# Shaping a minibinder for a CENP-V/GFA domain protein

The target is a CENP-V/GFA domain-containing protein from Gammaproteobacteria.

Target sequence: MKHTLETYKGSCLCKEISFEVHGFEQHIAHCHCSMCRKFHGSAYGTLAKVHELTWLSGKELLKEYVAPNGTTRTFCSHCGSSIGFRSKGCSLSEIELALALFDEDIPVQIDAHIFTDYKSNWDEITSALPQYQEGRKLPD

Starting binder, 71 residues: GREGLSLEEDMAVIRREYEAVLRELRAQLARPGLSEAQRRYLEDMIKHLEYSEPEALEIAERRAARRAAQQ

Folding the sequences together gives this model.
């Protein structure tokens, strides 16, 4: 389509890491798993697969934590901002980015809550979005 | 490295690596004396890995398609 020239910019809290993307893949969920809650310091984490990611500055400040299940979470070594997530076996180029990092409105819609079996008791889901006790099932 | 592996070989490696980690985590889950918090954390990691394996295989397919397009 003609929208390949649109970009969306984001940055970490200290602004030293910055990036831009050209778009987002669909099926973005609020993930309530314990790893997301701890990594984001929040009731859930919200990350998306993106198109055409370019690191504009500060890529050298990225630091990684690899969990026992092989998943990698990436954060800013200076300010601690949660940057992204990648499954075991995926490289930095396949990183899912935390939507909270974007410095402008982005054309996304959240369509589910996932891993709700692991949700904190102090937060309530009030939306009508579908809830999955674990991950969502892949489309046919 | 593994330069020159076919897509099928790459996917087989991914499946074996995922299965090895799952086997290890499930063994930890089966140990006696786990607290409720420890059990939930292990279960969460196992389920997360089970749901992410198809995505890793899809990425291997995308990498192979990109390589073919560059020839």
């Amino acid at each position: 389509m003609k929208h390949t020239l649109e970009t969306y910019k984001g940055s970490c809290l200290c602004k030293e890491i910055s990036f831009e993307v050209h778009g987002f893949e669909q099926h973005i969920a609020h993930c309530h798993c314990s790893m997301c809650r701890k990594f984001h310091g929040s009731a859930y984490g919200t990350l998306a697969k993106v198109h055409e990611l370019t690191w504009l500055s500060g890529k050298e400040l990225l630091k990684e934590y690899v969990a026992p299940n092989g998943t990698t979470r990436t954060f800013c070594s200076h300010c601690g901002s949660s940057i992204g997530f990648r499954s075991k076996g995926c490289s930095l180029s396949e990183i899912e980015l935390a939507l909270a990092l974007f410095d402008e409105d982005i054309p996304v819609q959240i369509d589910a809550h996932i891993f709700t079996d692991y949700k904190s008791n102090w937060d309530e889901i009030t939306s009508a979005l579908p809830q999955y006790q674990e991950g969502r099932k892949l489309p046919d | 490295g593994r330069e020159g592996l076919s897509l099928e070989e790459d996917m087989a490696v991914i499946r074996r690596e995922y299965e090895a980690v799952l086997r290890e985590l499930r063994a930890q889950l089966a140990r006696p004396g786990l607290s409720e918090a420890q059990r939930r954390y292990l279960e969460d990691m196992i389920k997360h890995l089970e749901y992410s394996e198809p995505e890793a295989l899809e990425i291997a397919e995308r990498r192979a398609a990109r390589r073919a397009a560059q020839q």

The target's site is largely loops, including P68–N69, S87–C90 and E134–R136, with S34 and M35 on a helix and F85 on a strand. The binder faces it with two helices. All structures and binding outcomes here are computer predictions, not assay measurements.

Each step mutates the best design so far and is compared with it. Only improvements carry forward.

## Step 1: H48Y, R63K

Binder H48 rests against target C33, M35, F85 and F115. Binder R63 forms a salt bridge with target E94 and hydrogen-bonds to the G89 backbone. What happens to binding with H48Y and R63K?

Result: Predicted binding decreases. Y48 trades target C33 for T71, and K63 keeps the salt bridge but loses the hydrogen bond. The larger ring may fit less well, though either mutation could be responsible.

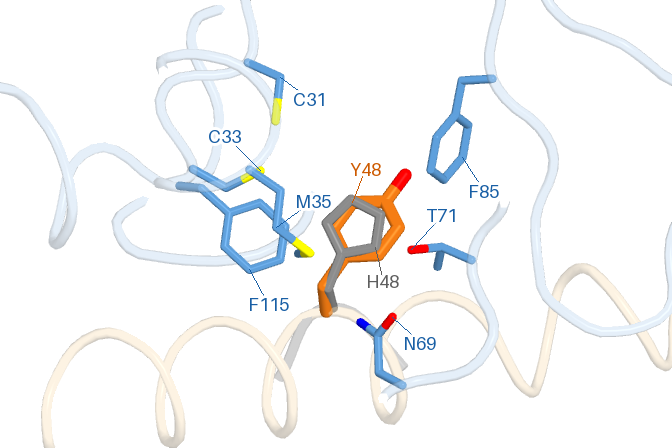
H48Y near target M35, F85 and F115, with the old side chain gray, the new one orange and target residues blue. These views use one predicted model apiece and draw its polar contacts as dashes; some don't hold up in repeat predictions, and the text doesn't count them.

## Step 2: V13L, D44E

Binder V13 has no steady contact, while D44 hydrogen-bonds to target S34 and touches C33 and Y118. Do V13L and D44E make binding stronger or weaker?

Result: Stronger, by prediction, and both stay. E44 keeps those contacts and also lies against target S34, while L13 remains off the interface. The longer acid plausibly reaches better.

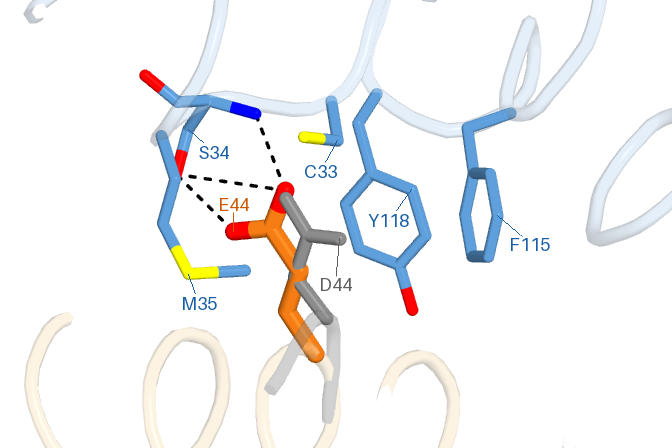
D44E near target C33, S34 and Y118.

## Step 3: E17Q, A56F

Binder E17 lies against target K88, and A56 grazes K88 and C90. After E17Q and A56F, how does the binder compare?

Result: It is predicted to bind worse. F56 meets target G89 and C90, but Q17 slips from K88 and binder H48 loses target F85. Lost charge attraction or added bulk may be the cause.

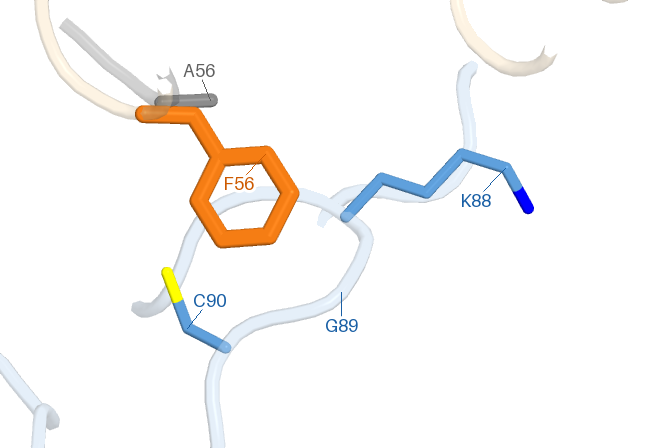
A56F near target K88, G89 and C90.

## Step 4: L25G, K47R

Binder L25 touches target N69, and K47 forms a salt bridge with target E134. Should we expect improvement from L25G and K47R?

Result: No, expect a large decline, with no reliable placement on the target. Arginine keeps the charge, so helix-loosening glycine is the likelier cause.

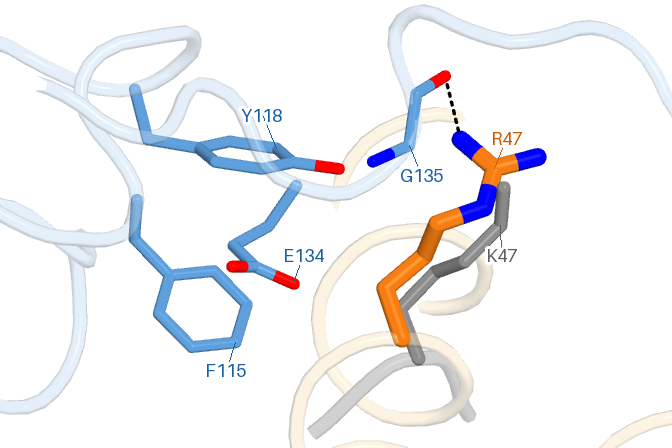
K47R near target Y118 and E134.

## Step 5: M45N, E50Q, R62E

Binder M45 contacts target M35, P68 and N69. Binder E50 has no steady partner, and R62 pairs with target E25. Is binding better after M45N, E50Q and R62E?

Result: Better, as modelled, and all three stay. N45 adds hydrogen bonding to target N69, Q50 remains free, and E62 grazes target K49. The new bonding or an acid near that lysine may help.

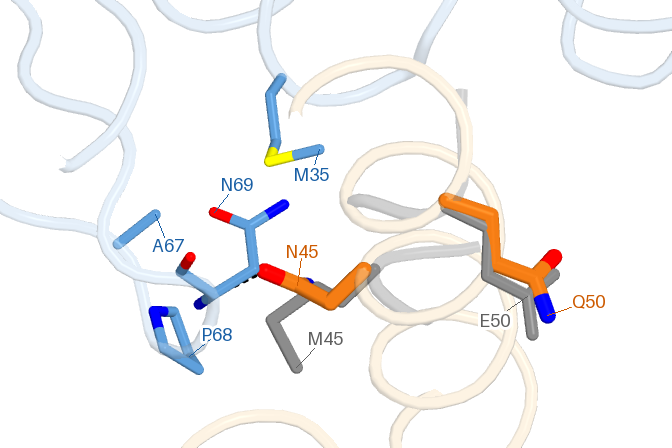
M45N and E50Q, with target M35, P68 and N69.

## Step 6: R2L, R63D

Binder R2 brushes target G89, and R63 pairs with target E94. What do R2L and R63D do to binding?

Result: Predicted binding falls sharply. Neither new residue holds a contact, and binder Y18 and I59 lose packing against target K88 and C90. Replacing the positive partner of target E94 with an acid probably costs most.

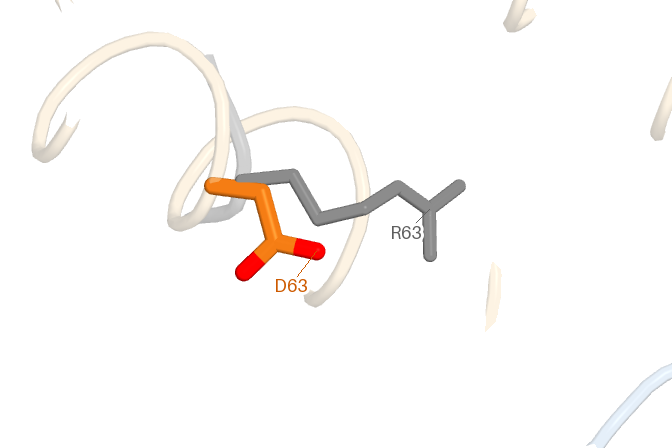
R63D, with the old binder laid onto the new pose and no target residue close enough to draw.

## Step 7: V21I, L49M

Binder V21 sits against target N69 and K88, and binder L49 also touches N69. With V21I and L49M, is binding stronger or weaker?

Result: Stronger in the prediction, and both stay. The residues keep their partners, and binder R63 regains its hydrogen bond to target G89. A snugger fit is plausible, but the contacts do not settle it.

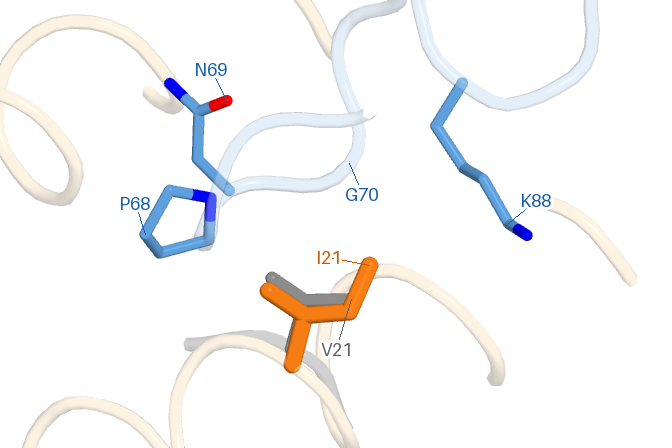
V21I near target N69 and K88.

## Step 8: I21A, N45M

Binder I21 spans target N69 and K88, while N45 hydrogen-bonds to N69. How does the binder compare after I21A and N45M?

Result: It is expected to bind worse. A21 no longer reaches target N69, M45 gives up the side-chain hydrogen bonding, and binder E17 loses target K88. Alanine may be too small here, although the mutations are not separated.

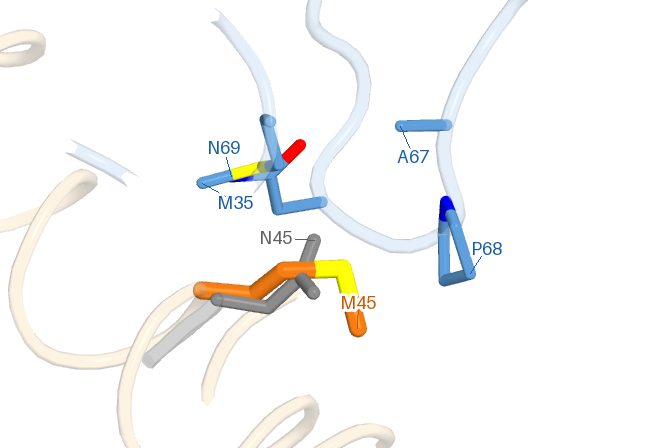
N45M near target M35, P68 and N69.

## Step 9: E17D, Y51R

Binder E17 touches target K88. Binder Y51 lies against target F115, E134 and G135 and hydrogen-bonds to E134. Should E17D and Y51R improve the binder?

Result: No, expect a steep decline, with no trustworthy complex. Arginine probably cannot replace the ring's packing, and the shorter acid may also matter.

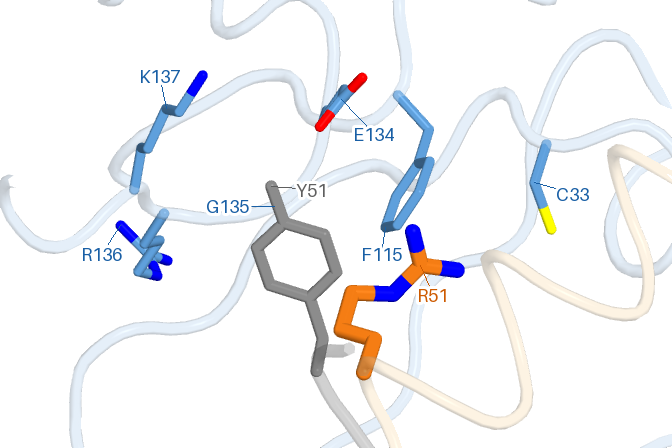
Y51R near target F115, E134 and G135, with the variant laid onto the earlier design's pose.

## Step 10: E44K, Y51F, S52G

Binder E44 and Y51 hydrogen-bond to target S34 and E134, respectively, and S52 grazes target T71 and S87. Is binding better after E44K, Y51F and S52G?

Result: No, it is predicted to be far worse, and the binder's position is uncertain. Lysine cannot accept hydrogen bonds as glutamate does, phenylalanine lacks the hydroxyl, and glycine weakens helices. Any of these could contribute.

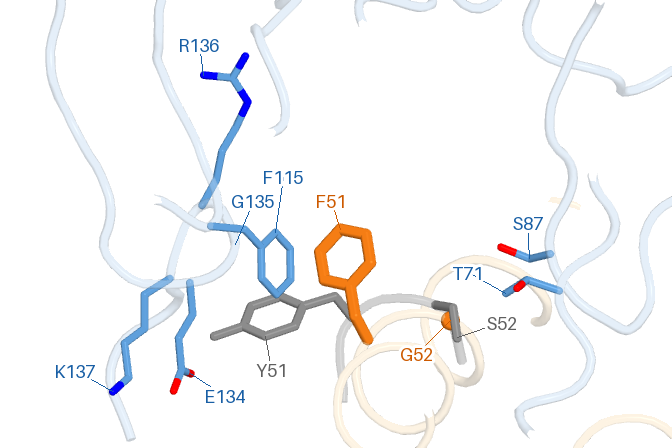
Y51F and S52G near target T71, S87, F115 and E134, with the variant laid onto the earlier design's pose.

## Step 11: I14A, E62D

Binder I14 only brushes target G89, as E62 does target K49. What happens to binding with I14A and E62D?

Result: Computed binding drops greatly. Both light contacts vanish, and binder Y18 lets go of target K88. The isoleucine may brace the binder's own helices, an inference these contacts cannot confirm.

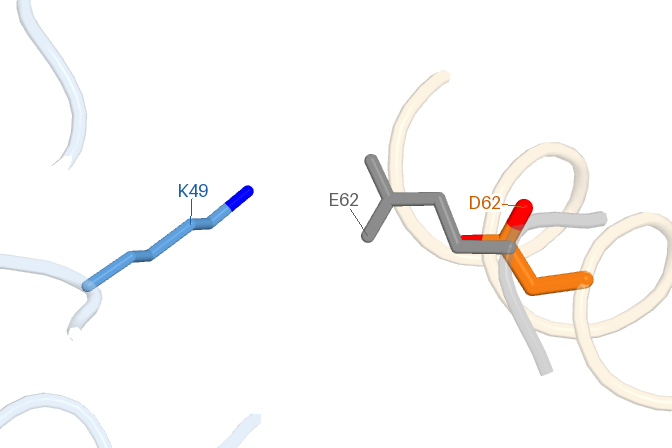
E62D near target K49.

## Step 12: K47E, M49A

Binder K47 pairs with target E134, and binder M49 touches target N69. Do K47E and M49A give stronger or weaker binding?

Result: Weaker, as predicted. E47 gains a hydrogen bond to target Y118 but sits near the like charge of E134. A49 still touches target N69, while binder Y41 loses target M35 and P68. Repulsion and reduced bulk may both count.

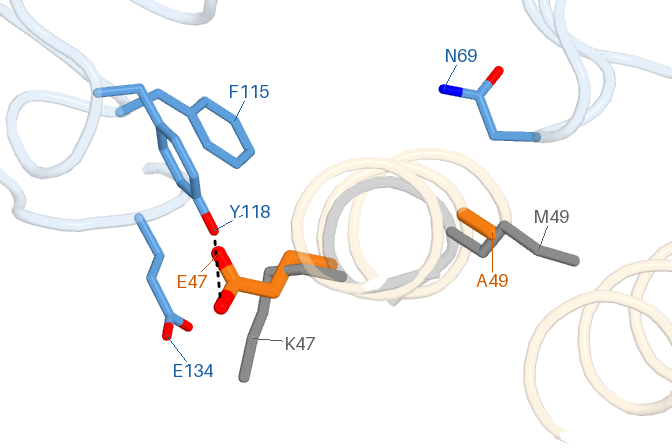
K47E and M49A near target N69, Y118 and E134.

## Step 13: Y18V, L25F

Binder Y18 lies along target K88 and hydrogen-bonds to its backbone, while L25 touches target P68 and N69. How does the binder compare after Y18V and L25F?

Result: It binds worse in the model. F25 keeps the leucine's partners, but V18 makes no steady contact. Valine's short reach and missing hydroxyl are the likely problem.

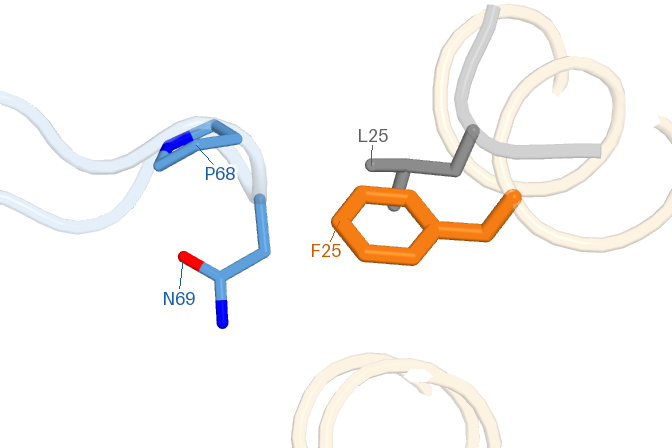
L25F near target P68 and N69.

## Step 14: N45M, I59V

Binder N45 touches target M35 and P68 and hydrogen-bonds to N69, while I59 contacts target C90 and E94. Should we expect improvement from N45M and I59V?

Result: Yes, improvement is expected, and both stay. V59 keeps its partners. M45 holds target P68 and N69 without the asparagine's side-chain bonding, which thus seems dispensable. The contacts do not explain the gain, but it points toward I21A as the cost in step 8.

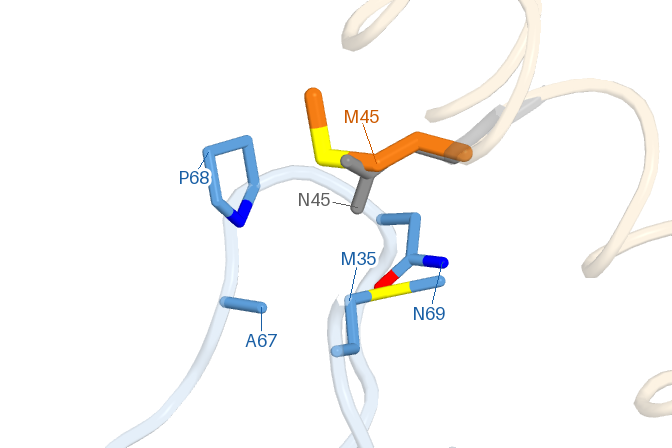
N45M near target M35, P68 and N69.

## Step 15: R2I, E44A

Binder R2 skims target G89, while E44 hydrogen-bonds to target S34 and touches M35 and Y118. Is binding better after R2I and E44A?

Result: No, predicted binding is much worse, with no dependable binding position. Alanine cannot supply the hydrogen bonds to target S34, which likely matters more than the arginine's faint contact.

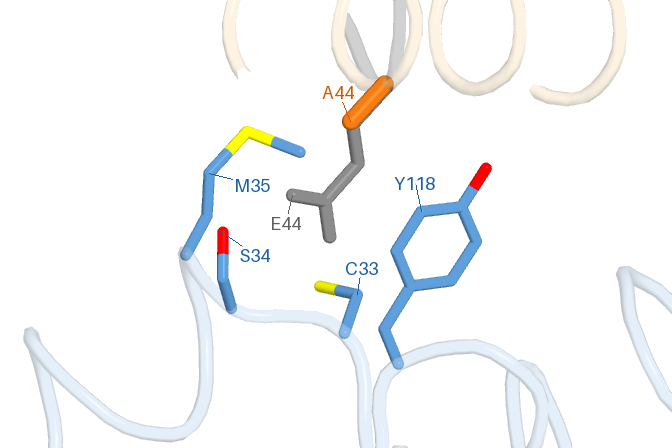
E44A near target S34, M35 and Y118, with the variant laid onto the earlier design's pose.

## Step 16: I14N, E62R

Binder I14 grazes target G89, and E62 now forms a salt bridge with target K49. What do I14N and E62R do to binding?

Result: Modelled binding decreases sharply. N14 still grazes target G89, but R62 puts a positive charge beside target K49. Repulsion may combine with the loss of hydrophobic support at binder position 14.

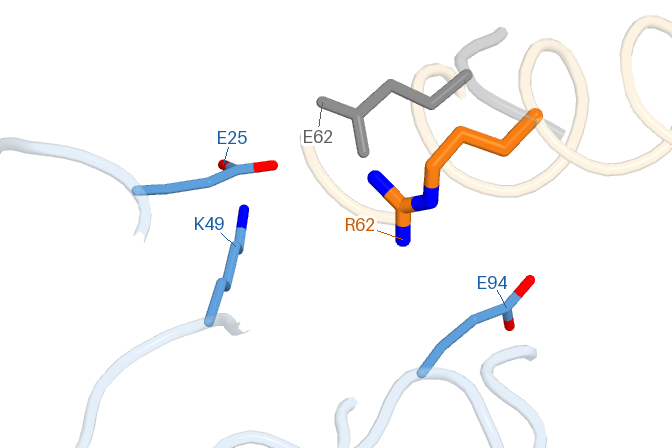
E62R near target E25, K49 and E94.

## Step 17: E44Y, E62W

Binder E44 hydrogen-bonds to target S34, and E62 pairs with target K49. With E44Y and E62W, is binding stronger or weaker?

Result: Weaker, by prediction. Y44 touches target C33, M35 and Y118, and W62 leans on target K49, but the hydrogen bonds and salt bridge are gone. Binder H48 also loses target M35 and F85. Aromatic packing seems an incomplete substitute.

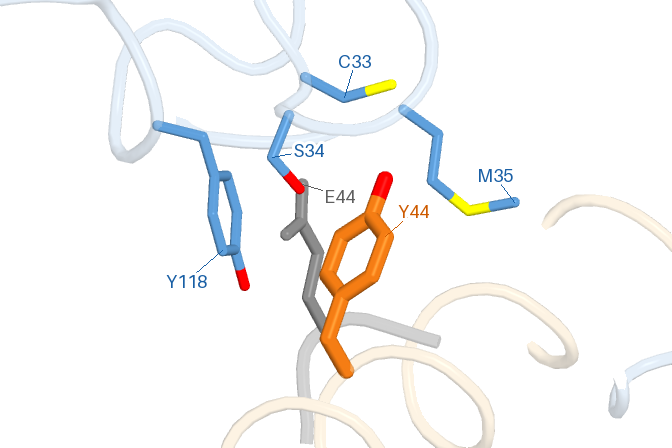
E44Y near target C33, S34, M35 and Y118.

## Step 18: R2Q, Q50F

Binder R2 lightly contacts target G89, and Q50 has no steady partner. How does the binder compare after R2Q and Q50F?

Result: It is predicted to bind comparably, so neither is kept. Both new residues stay off the interface, suggesting tolerant positions. Binder E62 loses its salt bridge with target K49, so that pairing may not be essential.

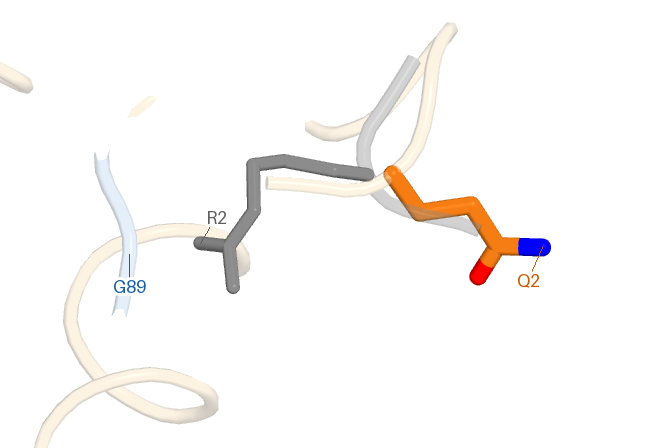
R2Q near target G89.

## What this target wants

The overall best design comes from step 14. It carries V13L, V21I, D44E, L49M, E50Q, I59V and R62E, and is predicted to bind far better than the start, with a confidently modelled interface.

Final sequence: GREGLSLEEDMALIRREYEAILRELRAQLARPGLSEAQRRYLEEMIKHMQYSEPEALEVAEERAARRAAQQ

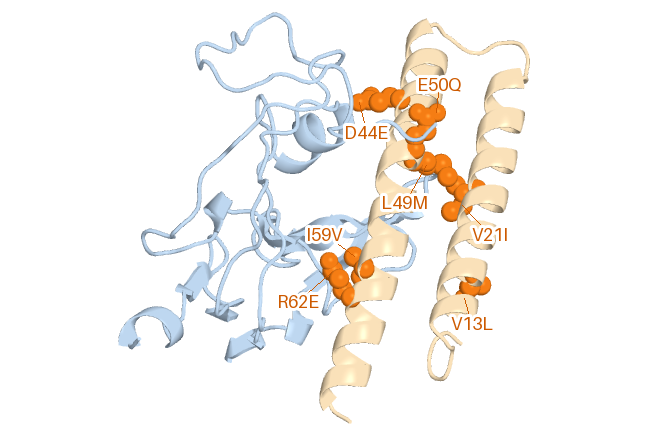
The final complex, with the target pale blue, the binder pale orange and side chains that differ from the start as orange spheres.

Because mutations came in groups, individual preferences are inferences. At the centre, the predictions favor binder E44 for hydrogen bonding to target S34, H48 against target M35, F85 and F115, and Y51 against target F115 and E134.

Along the target's P68–N69 and K88 loops, they favor hydrophobic binder residues I21, L25, M45 and M49, with Y18 reaching the K88 backbone. Binder V59 suits target C90 and E94, and I14 appears worth keeping despite its slight contact.

Around the edges, they favor complementary charges: binder K47 for target E134, R63 and R66 for target E94, E17 near target K88, and E55 and E62 near target K49.

The predictions argue against reversing those charges, placing glycine in the helices, shrinking binder positions 14, 18 or 21, and giving up the acid at 44 or the tyrosine at 51.